User: The target is a Flavobacterium polymerase beta nucleotidyltransferase domain-containing protein, or possibly one domain of it.

Target sequence: MLSKSQLHIIIETLKPYHPKKIGLFGSVARNEENIESDIDILFSLHKPIGLFTLSKIHFELEEKLHRKVDLISENGLNKFIKEKVLKEVRYFYEN

Starting nanobody: DVQLVESGGGLVQPGGSLRLSCAASGRTSGIYLSGWFRQAPGKEREFVVAIFKGGIIVDAVSLEGRFTISRDNAKNTVYLQINSLRPEDTAVYYCASTLQRYVDWFDEPEGYDYWGQGTLVTVSS

Structure prediction before any mutation:
Amino acid sequence: MLSKSQLHIIIETLKPYHPKKIGLFGSVARNEENIESDIDILFSLHKPIGLFTLSKIHFELEEKLHRKVDLISENGLNKFIKEKVLKEVRYFYEN
Amino acid sequence: DVQLVESGGGLVQPGGSLRLSCAASGRTSGIYLSGWFRQAPGKEREFVVAIFKGGIIVDAVSLEGRFTISRDNAKNTVYLQINSLRPEDTAVYYCASTLQRYVDWFDEPEGYDYWGQGTLVTVSS
């Protein structure tokens, strides 16, 4: 479970890049998180961004959330884990 | 075209617990976000907790986890479990929902299109 301020940070940080979907997976999506748990974010955008921009977003999220973040594009999912992640992901933004 | 009806309010003692229900009817399959708000006398309506269609839960940090939302999709019903009740929890509790998939203001009343009539919770000694 995330606080409302954490959820706002995620949405506002990704919003300039025109997200199609934003969701959580991993321990936070399963309500098994603790203070040391990573925040695993799955996203898709209406148009692609480069790795430099992705790194910038990743850094900004970790700074604002004060937690480690796994920021993963749906298009970048390994095909061997894609089915598991997509089954578990919980979206909180779809546009 | 979505109707929401709250129930379960009443008089409780401090330290007690209460479970509120919010039954939805109409176009319930389109509900993307369901939430609970409360309004104490003389105050503005305040966000309590919400659940997204995908199961993500967001709460007001100031409530210290005493308020738990859950959902029964088969019954189109959302629940609010209120624990360790305090006199300051006395309020009318409203459930709300929206069909909008793009909800920037999930913790603001303006983000919700449909509202119940409210159910009163009174906490007294």

Where does the nanobody sit?

Expert: It covers the target's N-terminus, the helix carrying Lys4, Leu7, His8 and Lys15, and a strand surface that includes Leu24 and Arg90 through Glu94. The binder's CDR1 meets the strand surface, while CDR2 and CDR3 reach both strand and helix. Numbering is sequential along each chain and follows no antibody scheme. All structures and outcomes here are computed rather than measured, so real binding may differ.

User: The first round is G54P, where the binder's CDR2 glycine just grazes target Arg90 and Tyr91. What happens?

Expert: The mutation is disfavored by the calculation, and the binder cannot be placed reliably. Proline may restrict a backbone shape that glycine allows.

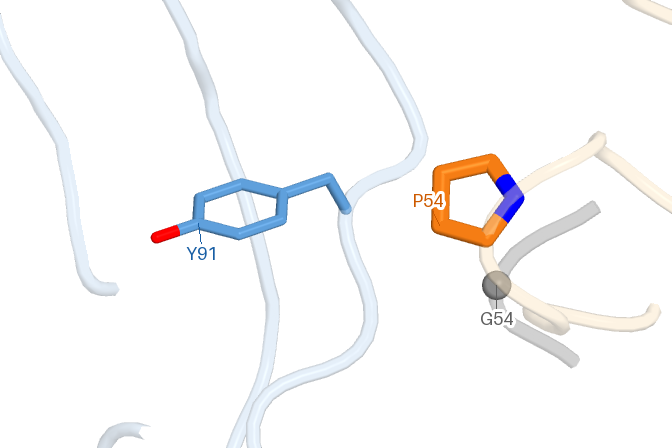
G54P is shown near target Tyr91, with the old residue in gray, the new one in orange and the target in blue. Here and below, any dashes link polar atoms that lie close in one sampled model; a bond that most other predictions lack is treated as absent in the text.

User: What about Y32G, Y102F and D107L together? Binder Tyr32 lies against target Phe92 and Glu94 and hydrogen bonds to the Tyr93 backbone. Binder Tyr102 touches target Tyr93 and Asn95, while Asp107 makes a salt bridge to target Lys4 and a hydrogen bond to His8.

Expert: Predicted affinity falls relative to the start, and no dependable complex emerges. Losing a ring and a salt bridge could both hurt, but their effects cannot be separated.

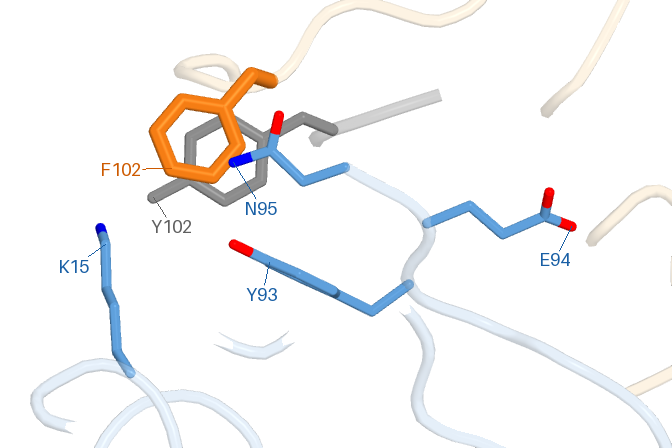
Y102F is overlaid on the earlier design's pose, beside target Lys15, Tyr93, Glu94 and Asn95.

User: And Y32F, F106W and D107S? Alongside those Tyr32 and Asp107 contacts, this involves the binder's Phe106, which rests on target Lys4, Leu7 and His8.

Expert: By the score, this is inferior to the start. Its placement is uncertain, though tryptophan might crowd the helix and serine cannot supply the charge that pairs with target Lys4.

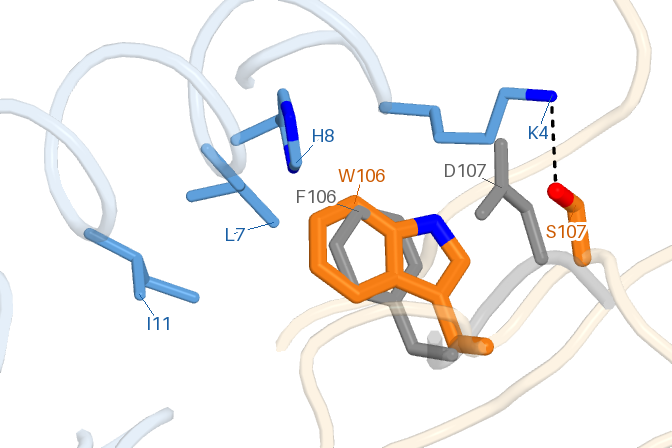
F106W and D107S appear with target Lys4, Leu7, His8 and Ile11.

User: How does I57T fare? This CDR2 isoleucine touches target Met1.

Expert: Predicted affinity falls, so the starting design remains the current lead. There is no trustworthy structure, but short, polar threonine may offer the methionine too little hydrocarbon surface.

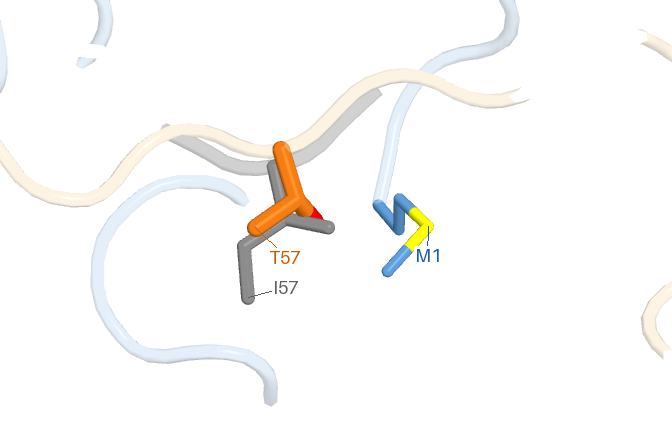
I57T is shown beside target Met1.

User: What does Y32I do to the CDR1 tyrosine that meets target Phe92, Tyr93 and Glu94?

Expert: The calculation disfavors it and settles on no clear binding mode. Isoleucine has neither the flat ring nor the hydroxyl, and both may matter against this strand.

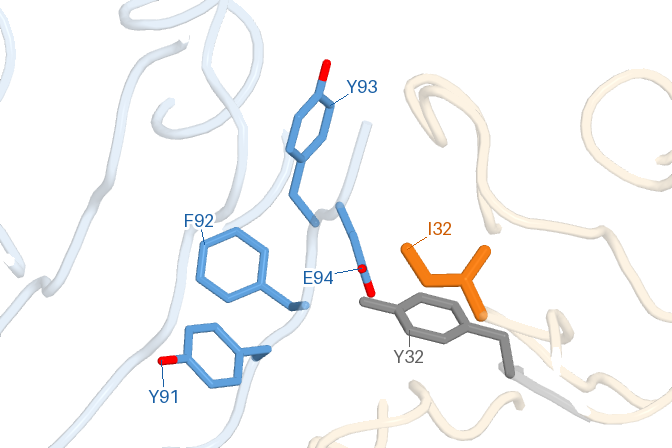
Y32I appears with target Tyr91 through Glu94.

User: And Y102A, at the CDR3 tyrosine against target Tyr93 and Asn95?

Expert: Predicted affinity rises sharply, and this becomes the current lead. Ala102 still touches both residues and adds a backbone-to-backbone hydrogen bond with target Glu94. Elsewhere, binder Tyr32 gains a hydrogen bond to Glu94, and binder Asp104 packs against target Lys15. The smaller side chain probably lets the loop settle better along the strand.

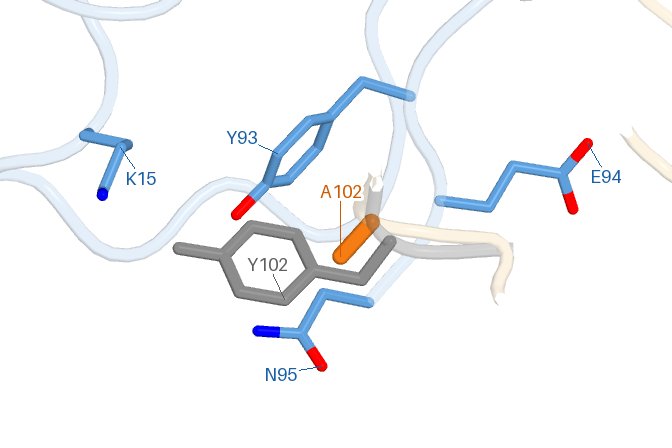
Y102A is shown with target Lys15, Tyr93, Glu94 and Asn95.

User: In that lead, binder Phe106 contacts target Lys4, Leu7, His8 and Ile11. What comes of F106Y?

Expert: It is far inferior by the score, with no reliable docking. Only a hydroxyl is added, which suggests that this largely nonpolar patch of helix lacks room or a partner for it.

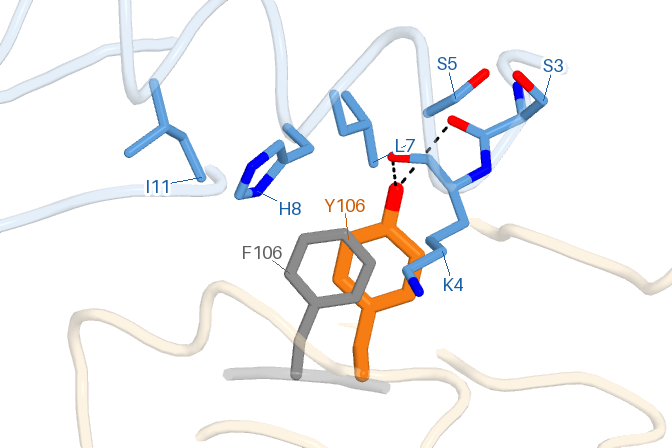
F106Y appears among target residues including Lys4, Leu7, His8 and Ile11.

User: What about W105D? This CDR3 tryptophan has no consistent contact with the target.

Expert: The calculation favors it, so it joins Y102A in the current lead. Asp105 makes no lasting contact either, but neighboring Asp104 gains a backbone hydrogen bond to target His8. The benefit may be indirect, through the shape of the loop.

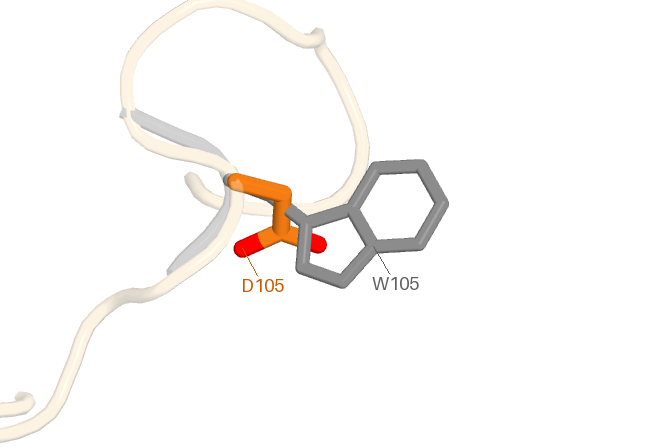
W105D is shown with no target residue near enough to draw.

User: Suppose A102Y restores tyrosine where the binder's alanine touches target Tyr93 and Asn95.

Expert: Predicted affinity falls steeply, and alanine stays. Tyrosine touches the same residues, so the contacts alone do not explain the gap. Still, the swaps in both directions point to a preference for less bulk here.

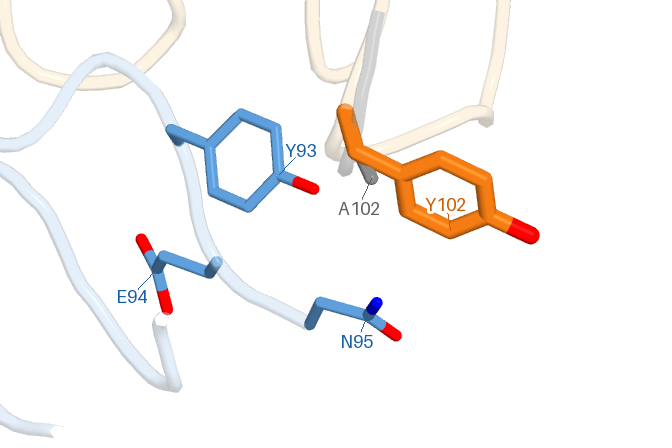
A102Y appears beside target Tyr93, Glu94 and Asn95.

User: How about Y32F alone? Binder Tyr32 now packs against target Phe92 and Glu94 and hydrogen bonds to both Glu94 and the Tyr93 backbone.

Expert: The result is inferior by the score. Phenylalanine keeps the packing but loses the hydrogen bonds, implying that the hydroxyl contributes something the ring cannot.

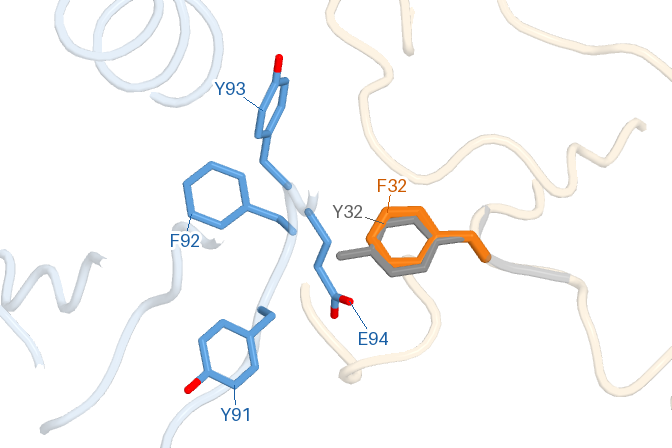
Y32F is shown against target Tyr91 through Glu94.

User: What happens with I56E, where the CDR2 isoleucine lies against target Leu24 and Arg90?

Expert: It is strongly disfavored by the calculation, and the binder's position is unresolved. Although glutamate could in principle pair with arginine, putting a charge against Leu24 probably costs more than that would return.

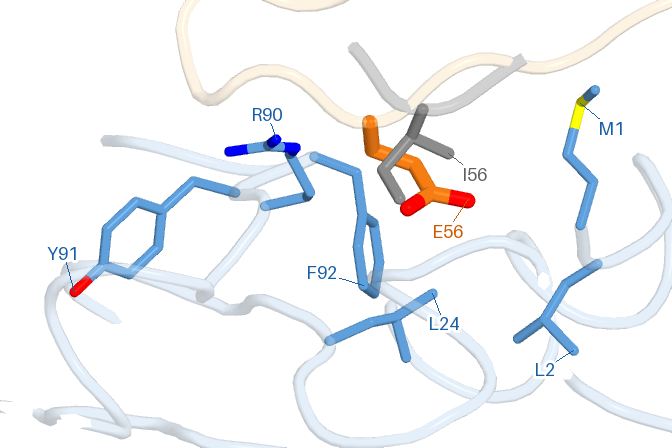
I56E appears with target residues including Leu24, Arg90 and Phe92.

User: And L99T, at a CDR3 leucine with no persistent target contact?

Expert: Predicted affinity is essentially unchanged, and the current lead keeps leucine. Threonine also makes no regular contact, which may be why the swap matters so little.

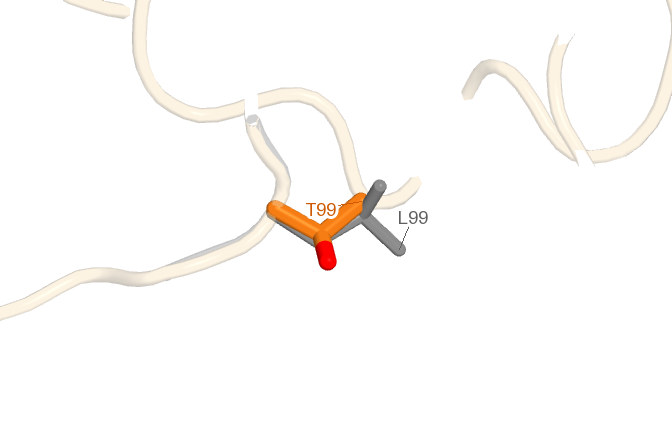
L99T is shown without target residues, as none is close enough.

User: This round combines F52L, F106Y and D107Y. Binder Phe52 touches target Leu7 and Phe92, Phe106 rests on the helix, and Asp107 bonds to target Lys4 and His8. How does it do?

Expert: It is far inferior by the score and yields no convincing complex. F106Y is already very costly alone and might account for this, so the price of the other mutations is unknown.

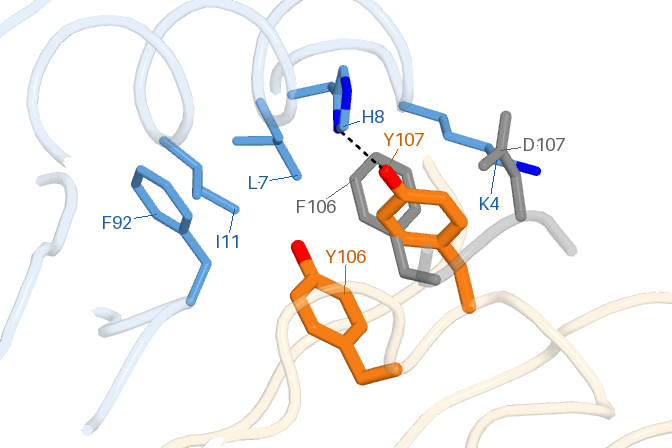
F106Y and D107Y appear with target Lys4, Leu7, His8, Ile11 and Phe92.

User: What about I57K, L99T and E110S? Binder Ile57 touches target Met1, while Leu99 and Glu110 in CDR3 have no stable target contacts.

Expert: The combination is superior by the score, and all three enter the current lead. Lys57 keeps the Met1 contact and adds a backbone-to-backbone hydrogen bond with target Leu2, while Thr99 and Ser110 remain unengaged. Binder Asp59 gains backbone bonds to target Leu2 and Lys4, and binder Val61 meets Ser3, although the Asp104 backbone bond to target His8 is lost.

CDR2 seems to pair more closely with the target's N-terminus, and lysine's long hydrocarbon stem may serve Met1 better than threonine does. No single mutation can be credited, however.

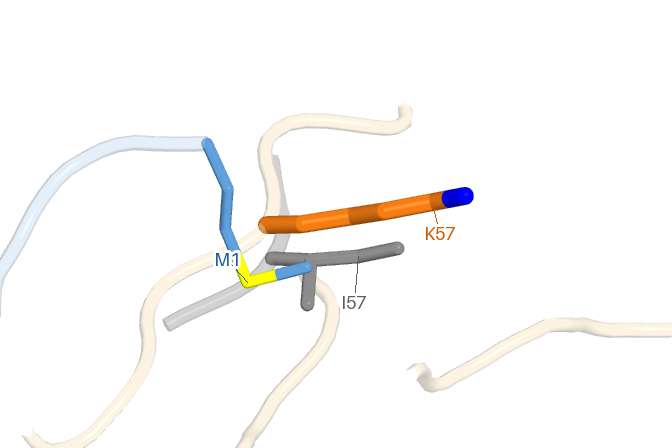
I57K is shown next to target Met1.

User: How do G54D, I56L and D59I fare in CDR2? Gly54 skims target Arg90 and Tyr91, Ile56 contacts target Leu24 and Arg90, and Asp59 touches target Met1 besides making those backbone bonds.

Expert: Predicted affinity falls a long way. Asp54 packs against target Arg90 and forms hydrogen bonds involving the backbone with Arg90 and Tyr91. Leu56 keeps target Leu24 but trades Arg90 for Phe92, and Ile59 retains the aspartate's contacts. These contacts do not explain the loss, though strain from replacing glycine is one possibility.

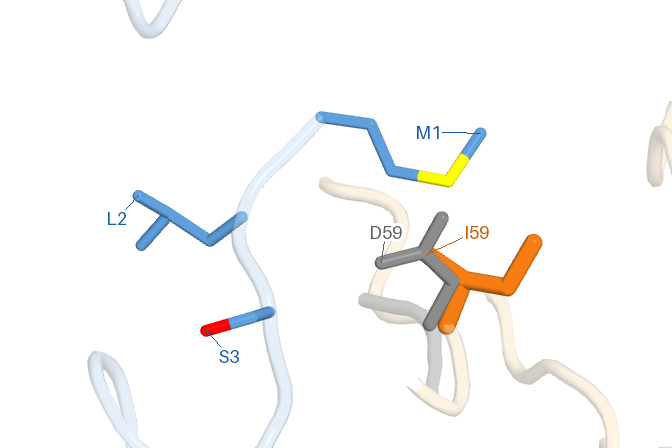
D59I appears with target Met1, Leu2 and Ser3.

User: And Y32F, I56V and D104T? Binder Tyr32 and Ile56 hold the strand contacts already described, while Asp104 forms a salt bridge with target Lys15 but sits near the like-charged Glu12.

Expert: The calculation disfavors this set. Phe32 touches target Phe92, Tyr93 and Glu94 without hydrogen bonding, Val56 adds target Phe92 to its contacts, and Ala102 regains a backbone bond to target Glu94 that the current lead lacks. Thr104 avoids the Glu12 repulsion and still touches Lys15, but gives up the salt bridge. The lost polar interactions plausibly outweigh the gains, consistent with Y32F alone.

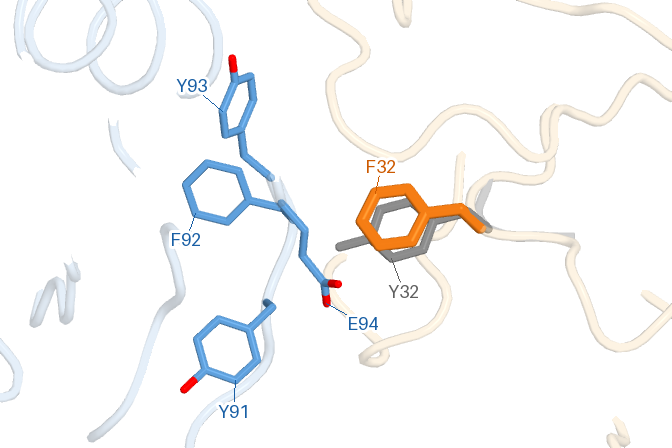
Y32F is shown beside target Tyr91 through Glu94.

User: What does Y32S do, given that tyrosine's packing and hydrogen bonds along target Phe92 to Glu94?

Expert: By the score, it is far inferior to the current lead. Ser32 makes no sustained target contact. A hydroxyl apparently helps little without the ring that carries it to the strand.

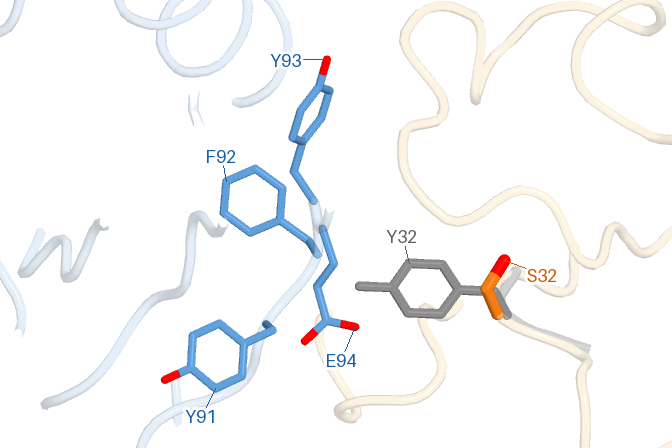
Y32S appears with target Tyr91 through Glu94.

User: How about Y32Q, F52Y and K57L? Binder Tyr32 meets that same strand, Phe52 touches target Leu7 and Phe92, and Lys57 contacts target Met1 and the Leu2 backbone.

Expert: The set is heavily disfavored by the calculation, with no credible placement. Losing the Tyr32 ring is a likely contributor, and a hydroxyl at position 52 may suit its nonpolar neighbors poorly, but this round isolates neither.

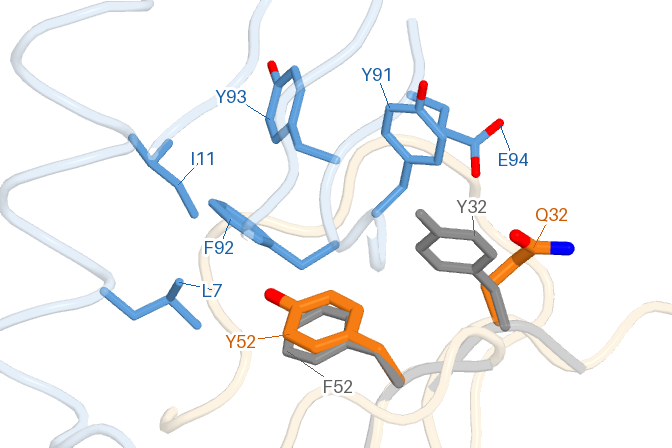
F52Y and Y32Q are overlaid on the earlier design's pose, with target Leu7, Ile11 and Tyr91 through Glu94.

User: Which design comes out best overall?

Expert: The one carrying I57K, L99T, Y102A, W105D and E110S. Its predicted affinity is far above that of the start, and its interface is modelled with confidence.

Final sequence: DVQLVESGGGLVQPGGSLRLSCAASGRTSGIYLSGWFRQAPGKEREFVVAIFKGGIKVDAVSLEGRFTISRDNAKNTVYLQINSLRPEDTAVYYCASTTQRAVDDFDEPSGYDYWGQGTLVTVSS

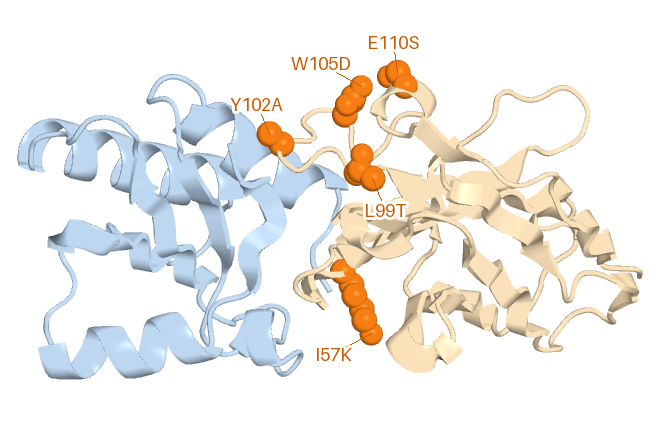
The final complex shows the target in pale blue and the binder in pale orange, with side chains that differ from the start as orange spheres.

User: So what does this target want from a binder?

Expert: Along the target's Phe92 to Asn95, the predictions favor tyrosine at binder position 32, for both ring and hydroxyl, and small alanine over tyrosine at 102. Binder Arg101 pairs with target Glu94, though no round tests it. On the helix, they favor phenylalanine at 106. Binder Asp104 and Asp107 complement target Lys15 and Lys4, and binder Phe52 spans target Leu7 and Phe92, but support for those three comes only from combined mutations.

In CDR2, the predictions favor a nonpolar residue at 56 against target Leu24, and backbone pairing from 57 and 59 to the target's N-terminus. Away from direct contact, they prefer aspartate to tryptophan at 105. They argue against proline at 54, a negative charge at 56, threonine at 57, an added hydroxyl at 106, and removing either the ring or the hydroxyl of Tyr32.